Side-chain recognition between a nanobody and a DUF493 protein

The target was a DUF493 domain-containing protein from a Gammaproteobacteria bacterium. The site lay largely on its strands, extending onto a helix and nearby loops.

Target sequence, possibly one domain of the protein: MEDNETLMTFPCDFSIKAIGKSSDTIETTVLNIIRHHAERAKTSATQASSGGKYTSITVTFQATSQQQLDKIYQQLGQEPDIHYVL

Starting nanobody: QVQLQESGGGLVQAGGSLRLSCAASGTTSPPIVMGWYRQAPGKEREFVAAIAVNGFTYYADSVKGRFTISRDNAKNTVYLQMNSLKPEDTAVYYCAVALDIESILDDDWYWGQGTQVTVSS

The two are predicted to dock like this:
Amino acid sequence: MEDNETLMTFPCDFSIKAIGKSSDTIETTVLNIIRHHAERAKTSATQASSGGKYTSITVTFQATSQQQLDKIYQQLGQEPDIHYVL
Amino acid sequence: QVQLQESGGGLVQAGGSLRLSCAASGTTSPPIVMGWYRQAPGKEREFVAAIAVNGFTYYADSVKGRFTISRDNAKNTVYLQMNSLKPEDTAVYYCAVALDIESILDDDWYWGQGTQVTVSS
Repeated sequence: MEDNETLMTFPCDFSIKAIGKSSDTIETTVLNIIRHHAERAKTSATQASSGGKYTSITVTFQATSQQQLDKIYQQLGQEPDIHYVL
Repeated sequence: QVQLQESGGGLVQAGGSLRLSCAASGTTSPPIVMGWYRQAPGKEREFVAAIAVNGFTYYADSVKGRFTISRDNAKNTVYLQMNSLKPEDTAVYYCAVALDIESILDDDWYWGQGTQVTVSS
């Protein structure tokens, strides 16, 4: 459980970076989860490790509430192939 | 050079509690992820818990609800509160730190020397 004090003004542009095992499906998995909560979310960056084991996927979307963000982070964190969400 | 100093291990009866600490030195910014792995005799090293600089926590299913990870960014220290300990929690616990995204991507972590946790039944 984290207690994170935030003074965000909604709506705002927000970016989430998910890091997990590289696969043909990791980007689509991350994007689809975020799009369930933010229909216009788009991948803005990807970065693979030099050895190809891990991938970072950055998705940008319009954040509309803290509840929306909390649900996104919770659902990303439930994915076995996603190791970290920043 | 980053150095990790672990403490808090020991012998405890089943149902008991221990608190592990790991202080990171030699870094100019808080590490992006700090966490704990463990290795029992004859088994592979397994993930226990991690906490990111943004405060989000990650737990192995086997420890959820019993272990709590936290960090103090001012001290660059990560803590693992272990409650309701079971004999199967017996292992050497290793602190692990990733300084940045590239470290996670390239699996370039700093590791502590390990601290023994023994849970007697």

All structures and binding effects described here were computed, and none was measured. Residues are numbered sequentially along each chain rather than by an antibody scheme, and belong to the nanobody unless identified as the target's.

At the start, I101, I104 and L105 of the CDR3 loop lay against the target's strands, while V33, Y58, I104 and W109 gathered around target Y84. Each round made replacements in the best design so far, called the template.

Round 1 combined V33I in CDR1, Y58S in CDR2 and D106Q in CDR3, and predicted binding was essentially unchanged. Position 33 stayed against target Y84. Serine gave up the tyrosine's packing on that ring and its hydrogen bond to the backbone of target V85, reaching target I82 and H83 instead. Glutamine lost the aspartate's hydrogen bonds to target S50. New contacts in a shifted pose may have compensated. The template was kept.

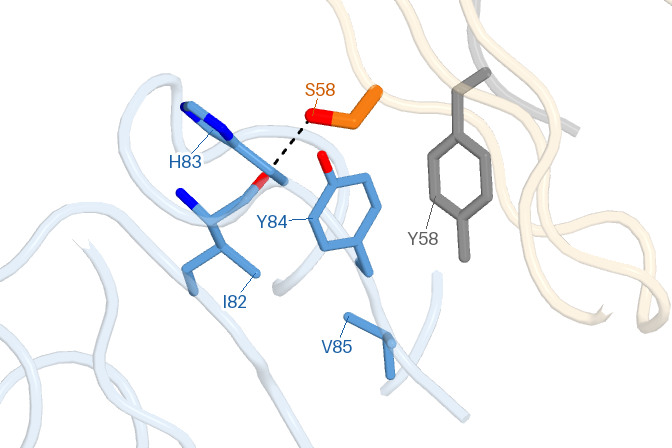
Y58S beside target I82, H83, Y84 and V85, with the old side chain gray, the new one orange and target residues blue. In every panel, a dashed line is a polar contact in that particular model; the description keeps to bonds found in a majority of the models.

Round 2 paired S29F in CDR1 with F56I in CDR2, for a predicted gain. Neither residue at 29 touched the target steadily, and isoleucine rested on target Y73 in the helix as phenylalanine had, so the contacts did not explain the result. This design became the template.

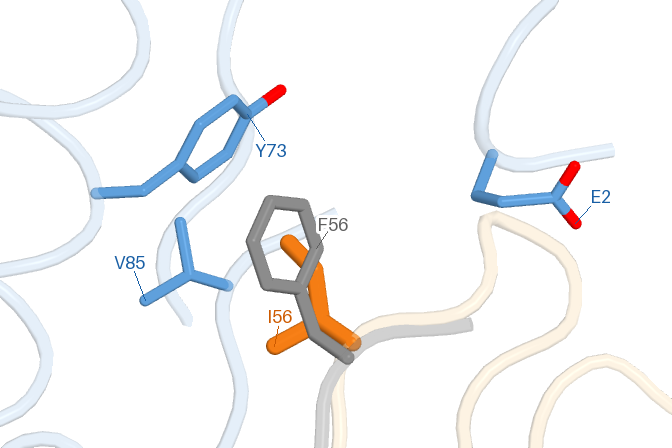
F56I with target E2, Y73 and V85.

In round 3, N54D in CDR2 and L105V in CDR3 brought a large predicted loss. N54 had only grazed the target, whereas L105 had covered target Q47, S49, Y54, T55 and S56. The variant could not be placed reliably. A shorter side chain on that patch or the added negative charge could have been responsible.

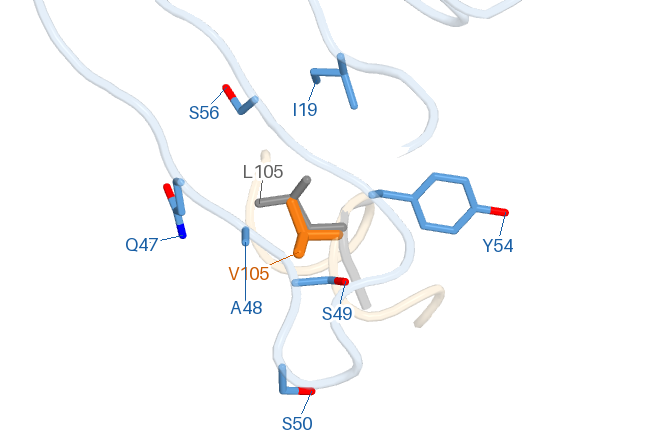
L105V overlaid on the template's pose, near target Q47, S49, Y54 and S56.

Round 4 introduced I101P, L105F and W109F, all in CDR3, and the variant was predicted to bind far worse. The original residues had touched, respectively, target K17 and I19, the patch around target S49, and target Y84. No dependable pose emerged. Proline might have distorted the loop, but its effect was not isolated.

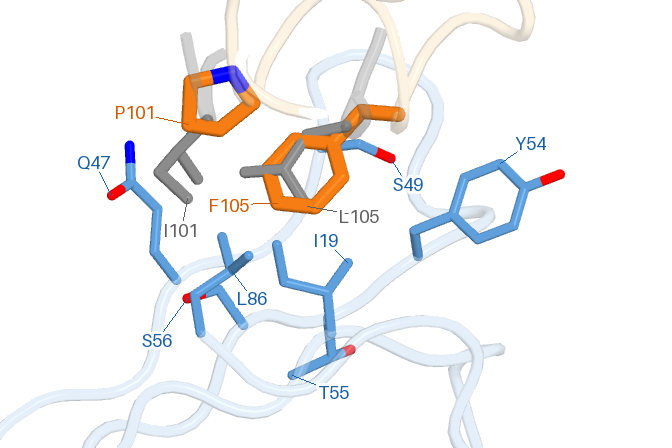
L105F and I101P with target I19, Q47, Y54 and L86.

With I104V, L105F and D106P in round 5, the modelled interface improved. The pose shifted, and F105 kept all the leucine's partners while adding target I19 and A48, suggesting that a broad ring covered this strand surface more fully. V104 still touched target I19, added target K17, and exchanged packing on target Y84 for a hydrogen bond from its own backbone. P106 traded hydrogen bonds to target S50 for packing on target Y54 and Y84, aromatic partners that often suit proline. All three were carried forward. L105F had now appeared in both a loss and a gain, showing how much accompanying replacements could matter.

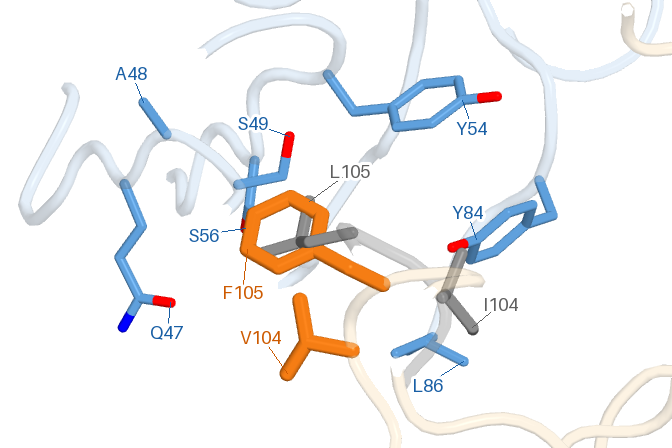
L105F and I104V with target Q47, A48, S49, Y54 and Y84.

Round 6 made I101G, F105L and W109F, with a predicted loss. Glycine exchanged packing on target L86 for a backbone hydrogen bond to target K17, and F109 still met target Y84. Leucine at 105 no longer reached target I19 and A48, consistent with a preference for the ring, although glycine could also have loosened the loop.

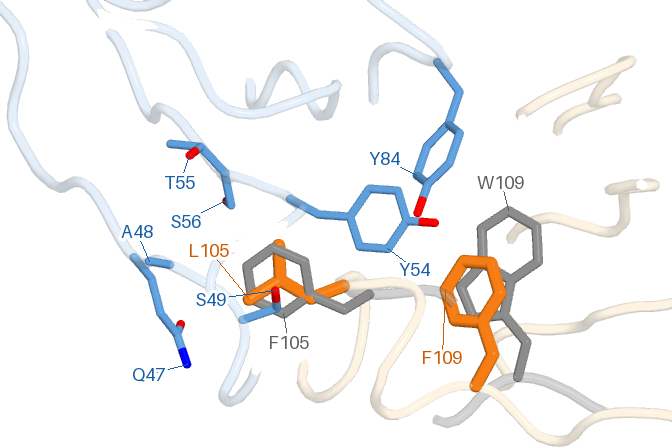
F105L and W109F with target Q47, A48, Y54 and Y84.

Round 7 brought together Y58N and Y59F in CDR2 with W109Y, and the modelled interface deteriorated sharply. Y58 had spanned target G77 and I82 through V85. Asparagine formed hydrogen bonds to the target backbone but lost target Y84 and V85. Position 59 remained marginal, and Y109 kept the packing on target Y84 while adding a hydrogen bond. The new polar contacts apparently could not replace the larger aromatic surfaces.

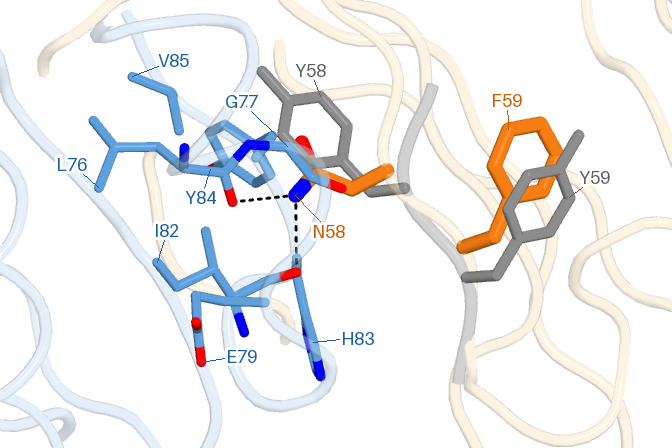
Y58N and Y59F with target L76, G77 and I82 through V85.

The replacements of round 8, I32F in CDR1, Y58F and D107E in CDR3, gave a large predicted loss. I32 had rested on target L86, and D107 had merely brushed target S49 and S50. Without a trustworthy pose for the variant, extra bulk at 32, the missing hydroxyl at 58 and the longer acid at 107 all remained possible causes.

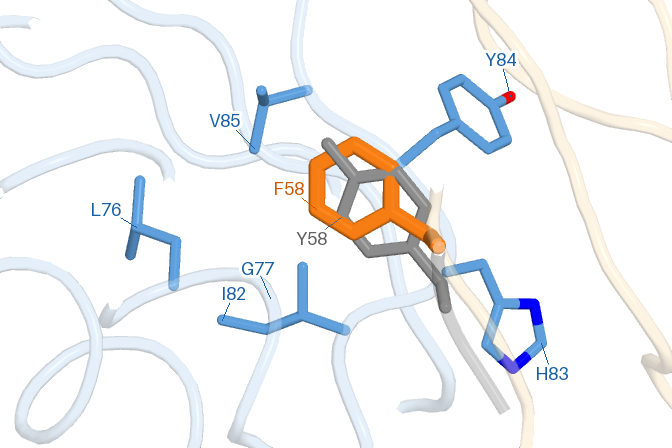
Y58F with target G77 and I82 through V85.

Round 9 tried V104I, F105Y and P106M, and predicted binding fell steeply. The old residues had formed a continuous contact with the target's strands, including I19, Y54 and Y84; the variant had no convincing placement. Each replacement added bulk, and methionine also removed proline's backbone restraint, so crowding or a changed loop shape was plausible.

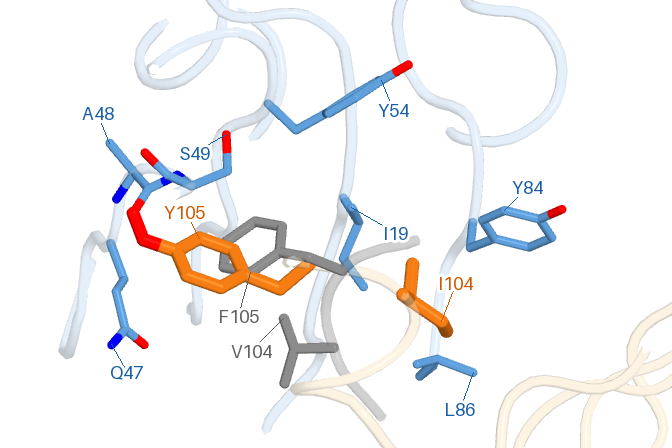
F105Y and V104I with target I19, Q47, Y54 and Y84.

In round 10, N54Y, Y59S and D107S left predicted binding about level. The new tyrosine lay against target M1 in place of the asparagine's hydrogen bond to target E5. The serines gave up only glancing contacts, and I32 left target L86. These positions seemed fairly tolerant, and the template stayed as it was.

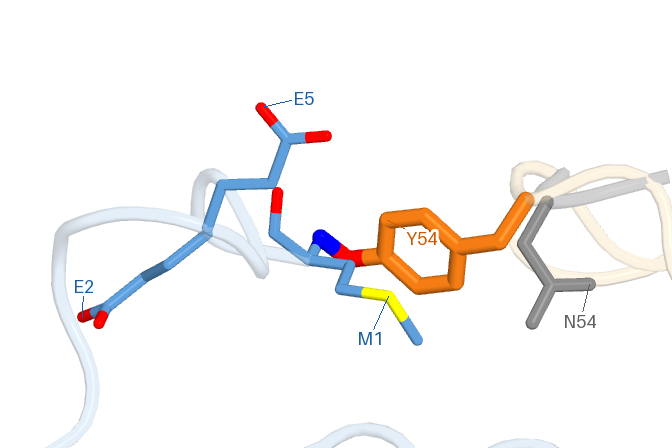
N54Y with target M1, E2 and E5.

Round 11 combined Y58N, F105V and W109I, and the design was predicted to bind much worse. N58 again bonded to the target backbone while covering less surface. Of the phenylalanine's partners, V105 retained only target S49, and I109 scarcely reached target Y84. Removing three aromatic side chains probably stripped away too much packing.

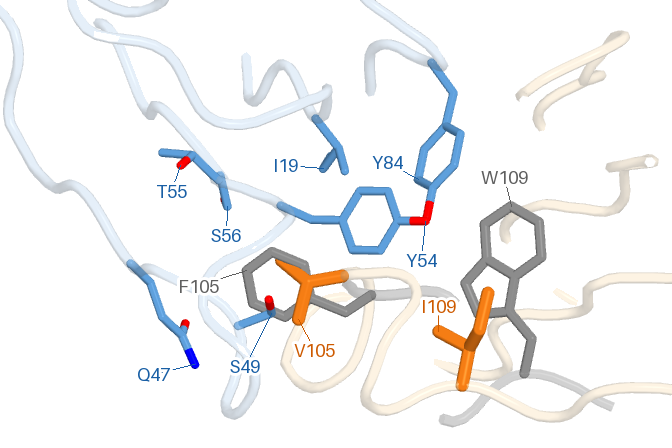
F105V and W109I with target I19, S49, Y54 and Y84.

A52T in CDR2 and E102D in CDR3 followed in round 12, producing a large predicted loss. Neither original residue had a steady target contact; afterwards, threonine just brushed target V85 and aspartate still had no partner. The contacts offered no explanation for so large an effect.

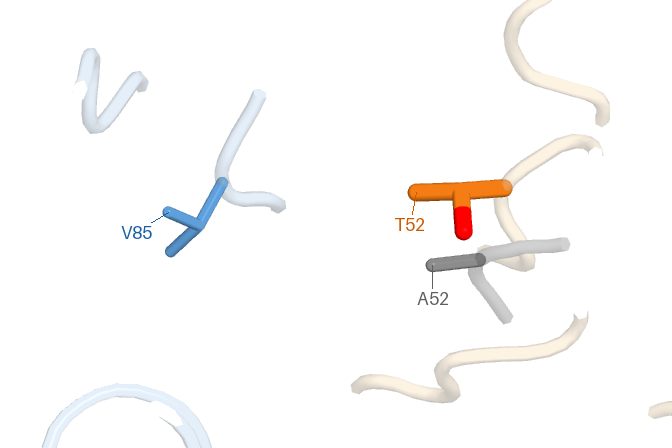
A52T beside target V85.

Under I56L and W109A in round 13, the modelled interface deteriorated. Leucine settled against target Y73, which isoleucine had only skimmed in the template, but alanine lost the tryptophan's contact with target Y84. The missing ring seemed the likelier cause.

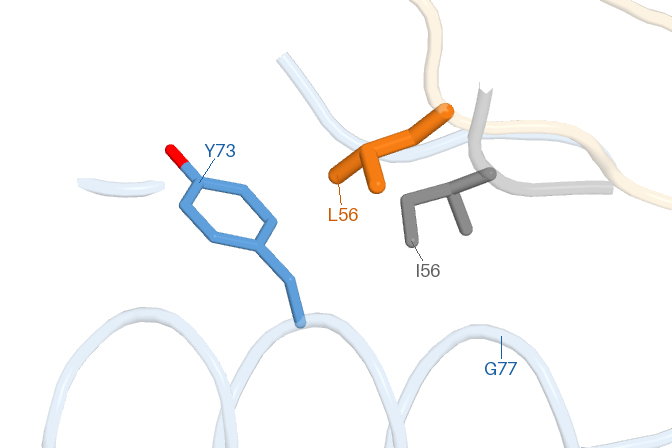
I56L with target Y73 and G77.

Round 14 introduced I56F, I101R and D107F, and the result was a predicted gain. The restored F56 lay along target D70, Y73 and Q74, covering more of the helix than isoleucine. Its removal had accompanied a gain in round 2, so its value may have depended on the pose adopted since. R101 kept the packing on target L86 and added a hydrogen bond to its backbone, a double role suited to arginine's long stem and polar tip. F107 had no steady contact, where aspartate had made only faint ones. All three entered the template.

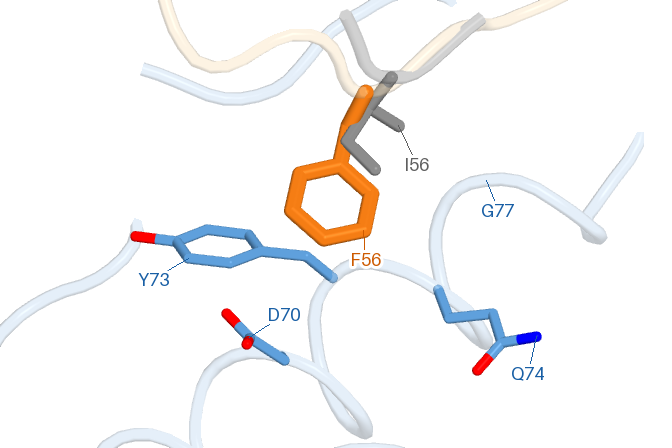
I56F with target D70, Y73, Q74 and G77.

In round 15, a variant carrying Y58N, R101G and W109F was predicted to bind worse. Asparagine once more exchanged broad packing for hydrogen bonds to the target backbone, and glycine lost both of the arginine's interactions with target L86, while F109 stayed on target Y84. F56 also slipped off target D70 and Q74, so the cost was probably shared.

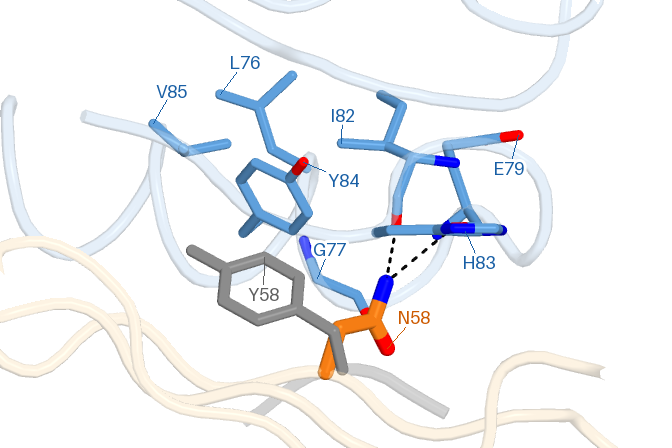
Y58N with target G77, E79 and I82 through V85.

Round 16 paired F56L with F105H, and the modelled interface deteriorated greatly. The pose shifted, and neither new residue held a steady contact where the phenylalanines had covered the helix and strands. Histidine, though aromatic, is smaller and more polar, and may have been a poor substitute; the leucine could also have contributed.

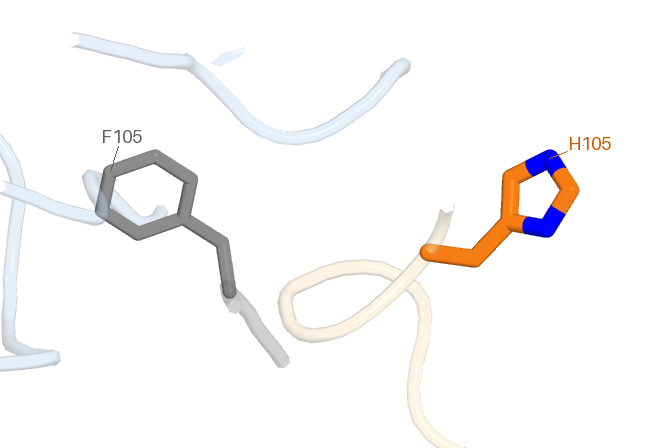
F105H with the template overlaid on the new pose and no target residue near enough to draw.

The best design was that of round 14, predicted to bind far better than the start, with a confidently modelled interface. It carried S29F, I101R, I104V, L105F, D106P and D107F.

Final nanobody: QVQLQESGGGLVQAGGSLRLSCAASGTTFPPIVMGWYRQAPGKEREFVAAIAVNGFTYYADSVKGRFTISRDNAKNTVYLQMNSLKPEDTAVYYCAVALDRESVFPFDWYWGQGTQVTVSS

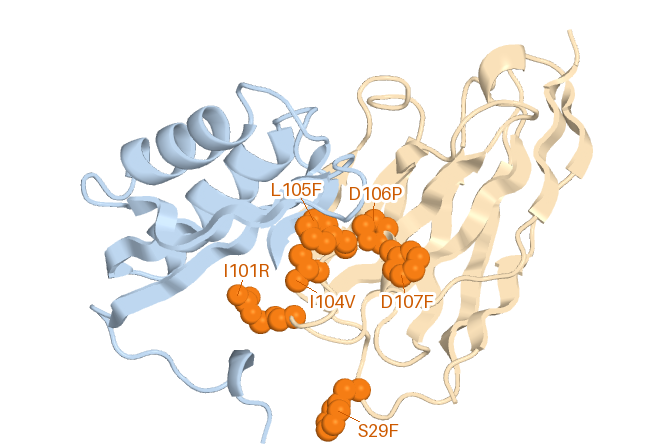
The final complex, with the target pale blue, the nanobody pale orange and side chains that differ from the start as orange spheres.

The predictions favored broad aromatic packing: F105 across target I19, Q47 to S49 and Y54 to S56; Y58 over target G77 and I82 to V85; W109 against target Y84; and, in the final pose, F56 along the helix. They also favored compact V104 and P106 flanking F105, and arginine at 101 to reach target L86. The framework added support, including a salt bridge from E44 to target K53 and F47 packing on target H83.

Since replacements always came in groups, these preferences remained inferences. The predictions generally went against shrinking the aromatic residues at 58, 105 and 109, even in return for hydrogen bonds, and against enlarging 104 through 106 together. They also advised caution at A52 and E102, where seemingly mild replacements were costly as a pair despite almost no contact with the target.